User: The target is a putative oxidoreductase from the Terrabacteria group.

Target sequence: MNLNGKRVVVTGGGSGIGLAMALAFADEGAAVVITGRNQTKLAAAAAKHPNISSQVCDVADEAAVVALRDAMDADGGTDVLVNNAGIMHTFDVTQGFPLEKQLQEIDIDVSGPVRLVHHFLSGMLQRESVIVNVSSGLAYAPYAPAPVYSASKAFLHSYTQSLRAQLADTAVRVVELLPPVVDTELAADLDPSFPRISPEKLVAALLKGLKNNTDEITPGQSAQLKLMSRLAPGFLFQQMNKNAKR

Starting minibinder sequence: GEAETQREFERRVRILRIFNDAMLRSGMDAPDLAFAVRFGRAFVADFARKYGAPERTAALQRLVDDFRREAEAQ

Backbone model:
Amino acid sequence: MNLNGKRVVVTGGGSGIGLAMALAFADEGAAVVITGRNQTKLAAAAAKHPNISSQVCDVADEAAVVALRDAMDADGGTDVLVNNAGIMHTFDVTQGFPLEKQLQEIDIDVSGPVRLVHHFLSGMLQRESVIVNVSSGLAYAPYAPAPVYSASKAFLHSYTQSLRAQLADTAVRVVELLPPVVDTELAADLDPSFPRISPEKLVAALLKGLKNNTDEITPGQSAQLKLMSRLAPGFLFQQMNKNAKR
Amino acid sequence: GEAETQREFERRVRILRIFNDAMLRSGMDAPDLAFAVRFGRAFVADFARKYGAPERTAALQRLVDDFRREAEAQ
């Protein structure tokens, strides 16, 4: 897909890999709307490029998602929808981590993408468009200290496969980006022995995959996790979780 | 027993060959190669811990070492 002149939505675009993707799309000539829950953070992010604008949208809030869809439709529609918004909690299930935070994580990381697809799809079916679901290498094997996050990314991986199959004969392409550990604030609580890639390397892989019509973009170590999850899933799980007791 | 150890050794040879071939075809950069080698070494160490079998462990280690050398030559 040529991104010049395209209209892009990036959820969770105010920081981390979301902001890196937004800047890269904008550098390619796209008009990018970044969303998130923090107006101050979004405004600072949007100021980094003249082609980036912002709209406050909590993906857990149905009315906010509908308002975002309506704003995009009023201003020329949506060519690329990037479901990137997410949070991650690491916790020990025996230590009473708040249920409400666990359910909020599901609502953002699982229900959020489902809401976006549900409300945006009818408009996107009327044009050559792309849905990009940002899951994780953890979709292939869970990291036990992040049980809700790992499960949410496995959900999104499976959901994305079903979407791709159902939309195969339409003008909508479905792409999955499966990042490994990326050097961002989201990764601050992860085992420091996990190798990390730069946001720039991740975004380069995304842009290359979009140009080459790649269905699953597995940058860095994610490709190796995918293969080992099929060849030796028990060993992979054991290896990823050998230090799980923090 | 010896039959279980031999069966497991043969399984891990097959896994390493499939993994190594796929990684060589993918065209890895240096960090990706380092991760793949680290993973292979952990897989061999797991066999050694569970079964001992030093001659078979050494054979598995040679598959990882040969993979690293071949990948570095590309």

Model: Every structure and binding effect discussed here is computed rather than measured.

User: Round 1 makes three binder mutations: M23I, M28Q and F35W. M23, in helix 1, rests against target Q224; M28, in the loop, has no stable partner; and F35, in helix 2, lies against target P195, Q221 and Q224. True or false: these mutations cost the binder some predicted binding.

Model: False; it gains predicted binding, and this becomes the working design. I23 touches target Q224 and L227, Q28 hydrogen-bonds to target Q224 and the G220 backbone, and W35 keeps target P195 and Q221. Elsewhere, binder K50 gains a hydrogen bond to target Q238, while binder A36 loses its backbone bond to target Q224. Anchoring the loop may help, but no single mutation can take the credit.

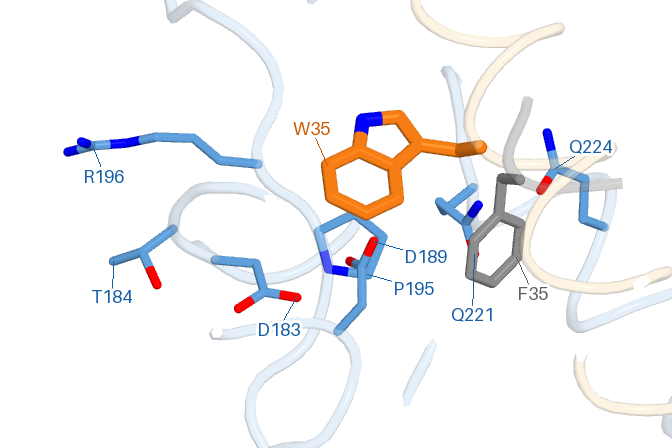
Binder F35W near target P195, Q221 and Q224, with the old side chain gray, the new one orange and target residues blue. The close-ups each come from a single predicted structure, whose polar contacts are dashed; the text counts only contacts that most of the models share.

User: Round 2 tries F43L in helix 2, where the phenylalanine sits against target A232 and F235. In the model, does it tighten or loosen the complex?

Model: It loosens the modelled complex greatly, so F43 stays. Leucine still meets target F235 but loses A232, and several other contacts disappear, including binder D32's salt bridge to target K201. The aromatic ring probably spans this nonpolar patch in a way leucine cannot.

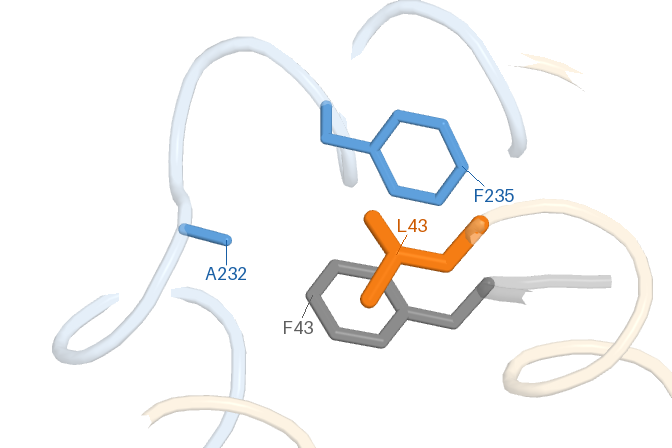
Binder F43L beside target A232 and F235.

User: Round 3 is R11S, replacing a helix 1 arginine that only grazes target L231 and A232. Is it a predicted upgrade?

Model: No, more of a sidegrade in the predictions, and R11 stays. Serine makes no lasting contact, which suggests that the arginine's glancing touch contributes little.

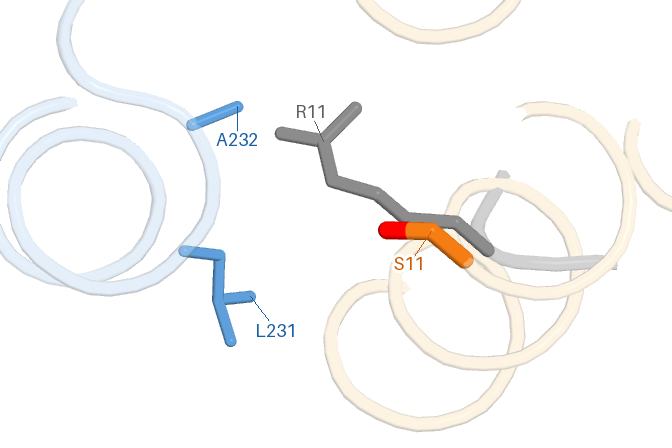
Binder R11S near target L231 and A232.

User: Round 4 brings F19I to helix 1, where the ring contacts target Q224, L227 and M228. True or false: this sacrifices some predicted binding.

Model: False; predicted binding is retained, though the mutation is not carried forward. Isoleucine touches target L227, M228 and L231, while a few contacts elsewhere come and go. This hydrophobic stretch of target helix apparently accepts a branched side chain as readily as a ring.

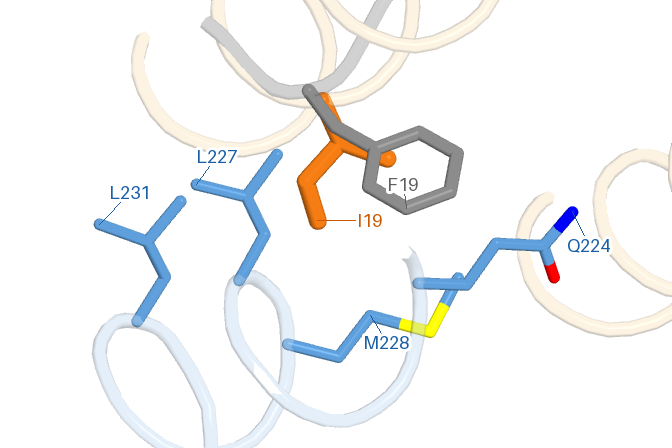
Binder F19I with target Q224, L227, M228 and L231.

User: Round 5 tests P31E, early in helix 2, where the proline has no regular contact with the target. Does the computed complex tighten or loosen?

Model: The computed complex tightens, and E31 joins the working design. The glutamate only brushes target R196 and K201. Both are positively charged, so the likely benefit is electrostatic attraction, which needs no close packing.

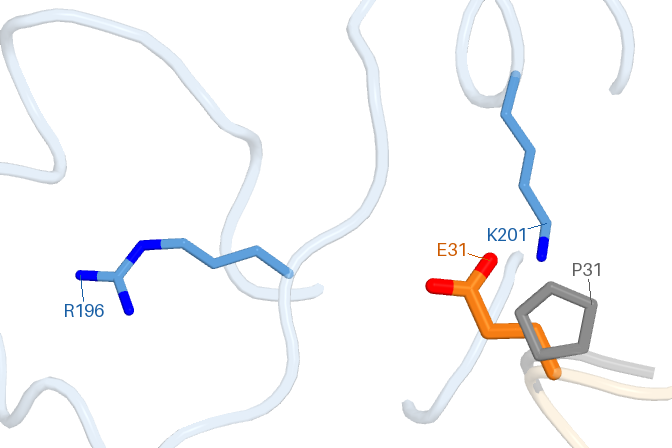
Binder P31E near target R196 and K201.

User: Round 6 reverses that charge with E31R, replacing the glutamate that skims target R196 and K201. Does the model call it an upgrade?

Model: No, a predicted downgrade, so E31 remains. Arginine finds no steady partner. Binder F39 picks up target Q239, while binder A36 stops packing against target Q224. The two basic target residues probably repel the new positive charge.

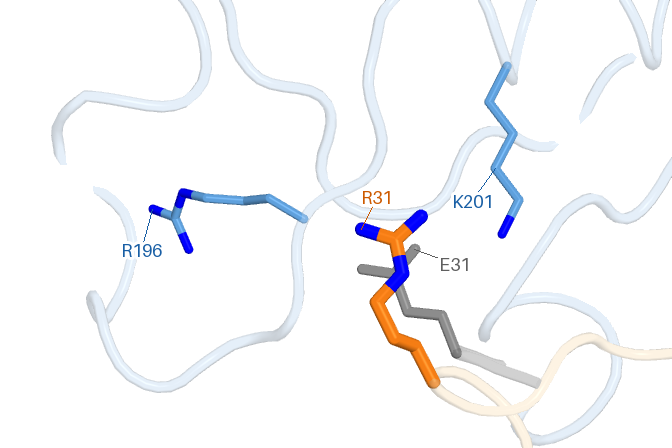
Binder E31R with target R196 and K201.

User: Round 7 tries E31K on the same glutamate at the edge of target R196 and K201. True or false: the binder is expected to lose binding.

Model: True, a great deal of predicted binding is lost, and E31 stays. Lysine holds no stable contact, although binder A22 now reaches target L227 and binder A36 regains its backbone bond to target Q224. Repulsion again seems likely, but the contacts do not explain why lysine fares worse than arginine.

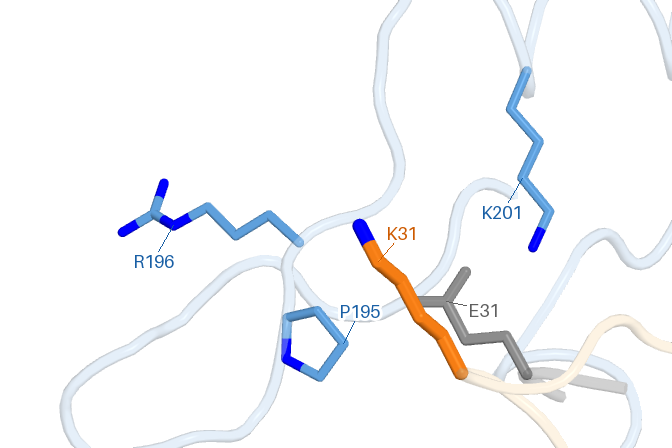
Binder E31K near target P195, R196 and K201.

User: Round 8 makes F39M in helix 2, where the ring nestles among target Q224, M228, F235 and L236. Is the modelled complex tighter or looser?

Model: It is tighter in the model, and M39 enters the working design. Methionine keeps target M228, F235 and L236 but leaves Q224, which forms a hydrogen bond with the backbone of binder A36. A slimmer, flexible side chain may fit this hydrophobic pocket without crowding the target glutamine.

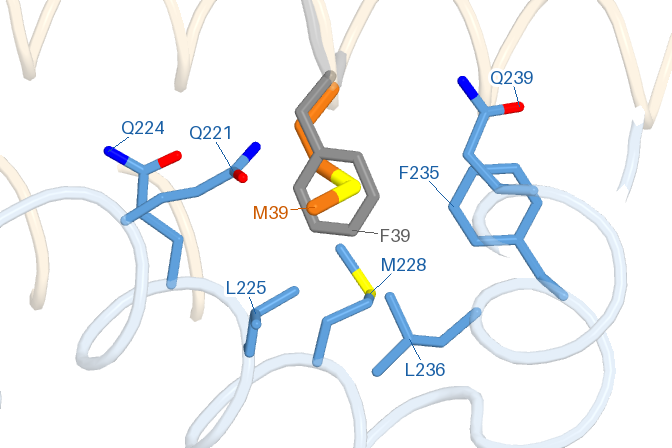
Binder F39M among target Q224, M228, F235 and L236.

User: Round 9 is E31D. In the current working design, the glutamate forms a salt bridge with target K201. Is the shorter acid a predicted upgrade?

Model: No, a computed sidegrade, so E31 is kept. Aspartate has no persistent target contact, yet does about as well. Together with the arginine and lysine results, this suggests that negative charge here matters more than a particular salt bridge.

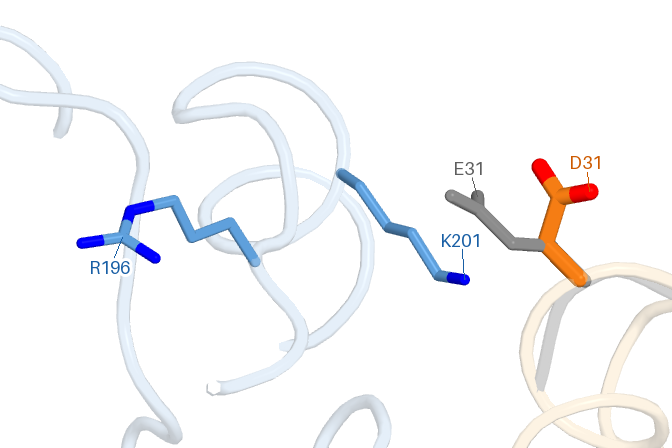
Binder E31D beside target R196 and K201.

User: Round 10 puts I23R into helix 1, where the isoleucine leans on target Q224 and L227. True or false: predicted binding suffers.

Model: True, predicted binding falls sharply, and I23 stays. Arginine makes no stable contact. Binder Q28 loses its bond to the target G220 backbone and binder M39 loses target M228, although binder W35 gains contacts with target Q221 and Q224. A long, charged side chain probably suits the nonpolar surface of target L227 poorly and unsettles the neighboring interface.

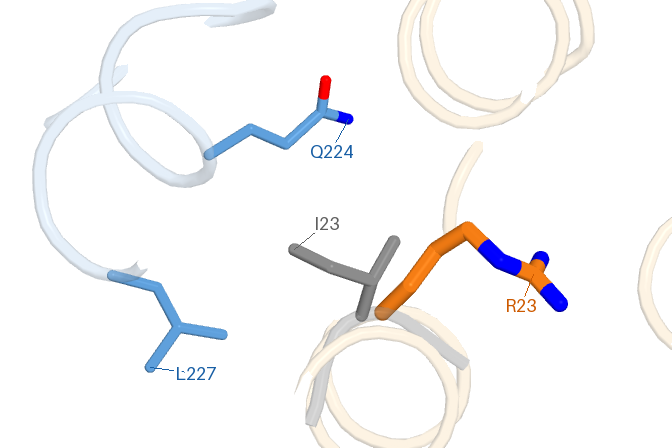
Binder I23R near target Q224 and L227.

User: Round 11 combines W35Y, M39L and A45E in helix 2. W35 rests on target P195, M39 contacts target M228, F235 and L236, and A45 has no steady partner. Do they tighten or loosen the modelled complex?

Model: Neither; predicted binding is about the same, and none is adopted. Y35 touches target P195 and Q221, L39 keeps target M228 and F235 but loses L236, and E45 remains unengaged. Retaining a ring at 35 and an aliphatic chain at 39 may be enough, though opposing effects could also cancel.

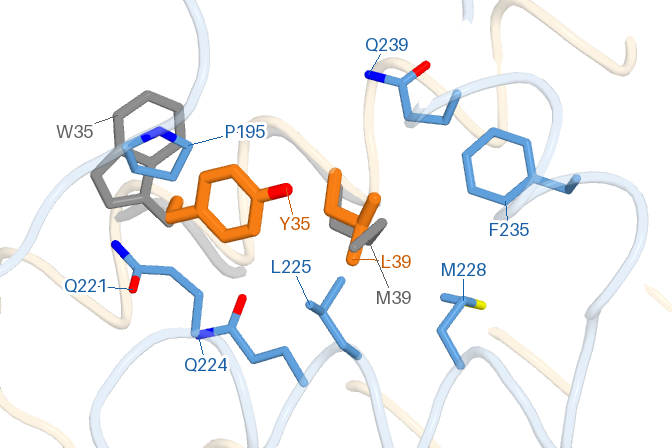
Binder M39L and W35Y with target P195, Q221, M228 and F235.

User: Round 12 groups I18V, F19M and F43L. In helix 1, I18 touches target L231 and F19 meets target Q224, L227 and M228; in helix 2, F43 covers target A232 and F235. Is this an upgrade in the predictions?

Model: No, a large predicted downgrade, and the working design stands. V18 keeps target L231, M19 keeps target L227 and M228, and L43 holds only target F235. F43L is the likeliest cause, since it does similar damage alone, but the other two mutations are not tested separately.

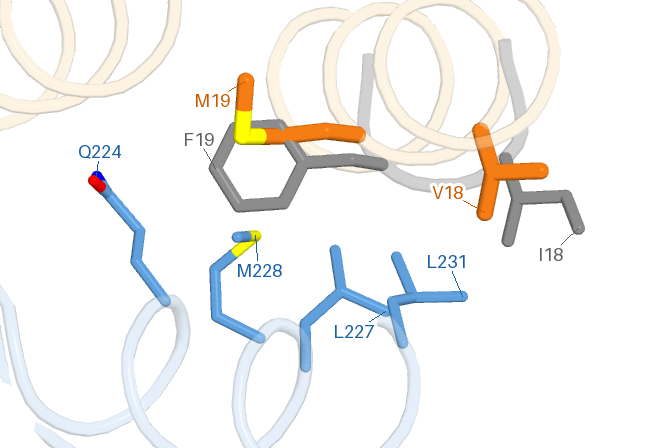
Binder F19M and I18V beside target Q224, L227, M228 and L231.

User: Round 13 tries K50H in helix 2, where the lysine hydrogen-bonds to target Q238. True or false: this costs some computed binding.

Model: False; computed binding holds, and with no gain, K50 stays. Histidine makes only faint contact with target Q238. The hydrogen bond seems to be worth little, perhaps because water can satisfy both partners.

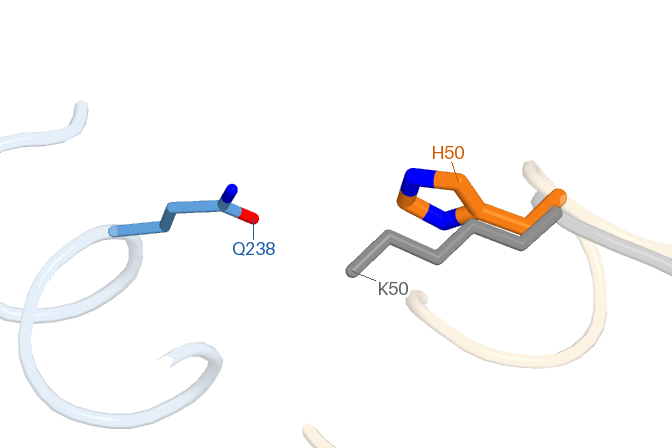
Binder K50H next to target Q238.

User: Round 14 makes D32E, F43V and D46N in helix 2. D32 forms a salt bridge with target K201, lies against G220 and makes a backbone hydrogen bond to Q224. Binder F43 contacts target A232 and F235, and binder D46 also touches that F235. Does the predicted complex tighten or loosen?

Model: It loosens severely in the prediction, and all three are dropped. The binder cannot be placed reliably, so no new contacts can be described. Shrinking F43 is a plausible cause given the leucine result, though the other mutations may contribute.

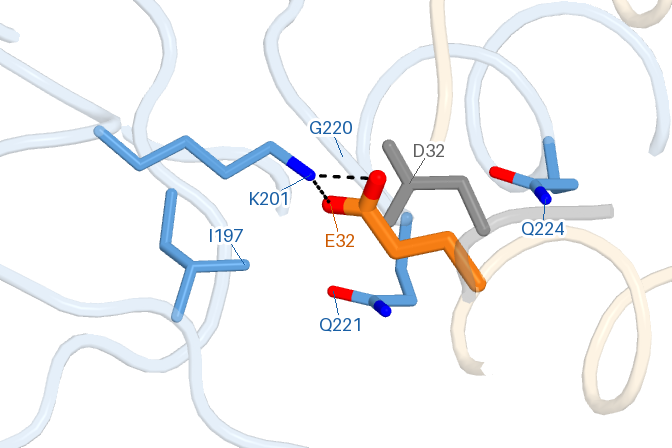
Binder D32E with target K201, G220 and Q224.

User: Round 15 is F19W, enlarging the ring that lies against target Q224, L227 and M228. Is that a computed upgrade?

Model: No, a predicted sidegrade, and F19 remains. Tryptophan keeps those partners and adds target L231, but other contacts slip, including binder Q28's bond to the target G220 backbone and binder M39's packing against target M228. As with isoleucine, the site seems to tolerate different hydrophobic shapes.

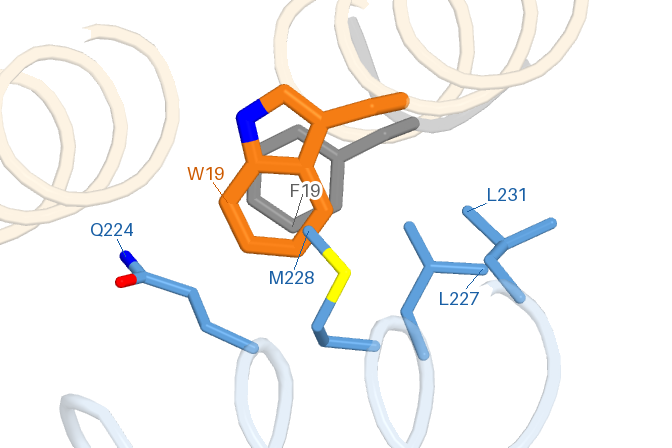
Binder F19W among target Q224, L227, M228 and L231.

User: Round 16 combines A22N, E31D and F43D. A22, in helix 1, just reaches target L227, E31 forms its salt bridge with target K201, and F43 sits on target A232 and F235. True or false: the binder gives up predicted binding.

Model: True, and the predicted loss is large, so the working design is unchanged. The model finds no trustworthy placement from which to read contacts. E31D is neutral alone, so suspicion falls mainly on F43D, which would put a charge against a nonpolar patch. A22N's share is unknown.

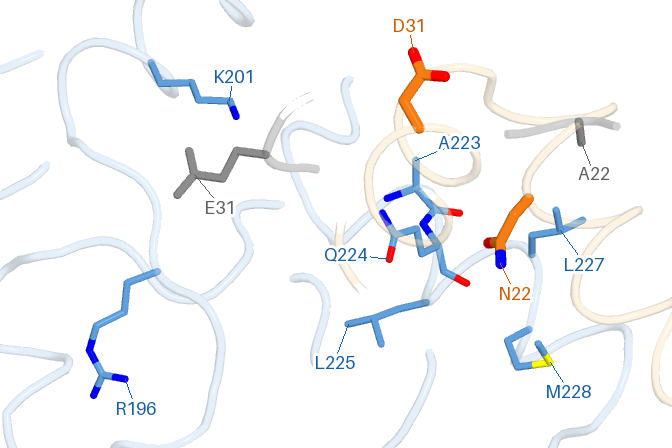
Binder E31D and A22N, laid onto the working design's pose, near target R196, K201 and L227.

User: Which design comes out best overall?

Model: The one carrying M23I, M28Q, P31E, F35W and F39M. It is predicted to bind far better than the starting design, with a confidently modelled interface.

Final sequence: GEAETQREFERRVRILRIFNDAILRSGQDAEDLAWAVRMGRAFVADFARKYGAPERTAALQRLVDDFRREAEAQ

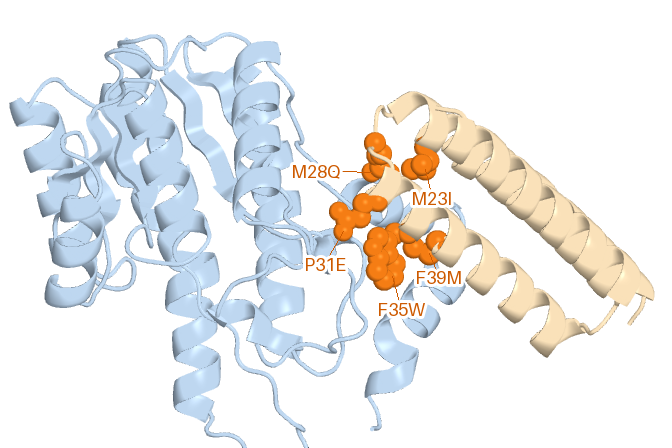
The whole final complex, with the target pale blue, the binder pale orange and the side chains that differ from the start as orange spheres.

User: What does this target want from a binder?

Model: The predictions favor a hydrophobic face over target L227, M228, L231, A232, F235 and L236. On the binder, that means phenylalanine at 43, a nonpolar residue such as isoleucine at 23, and methionine in preference to phenylalanine at 39. Binder I15 and I18 cover target L231, while binder position 19 accepts phenylalanine, isoleucine or tryptophan.

Beside that face, they favor negative charge near target R196 and K201, with either acid serving at binder position 31. In the best model, binder D29 and D32 also pair with target K201, binder Q28 hydrogen-bonds to target G220 and Q224, and binder W35 rests on target P195, though their individual contributions are untested. Binder positions 11 and 50 appear forgiving. The predictions argue against positive charge at 31, arginine at 23, and trading the ring at 43 for a smaller or charged side chain.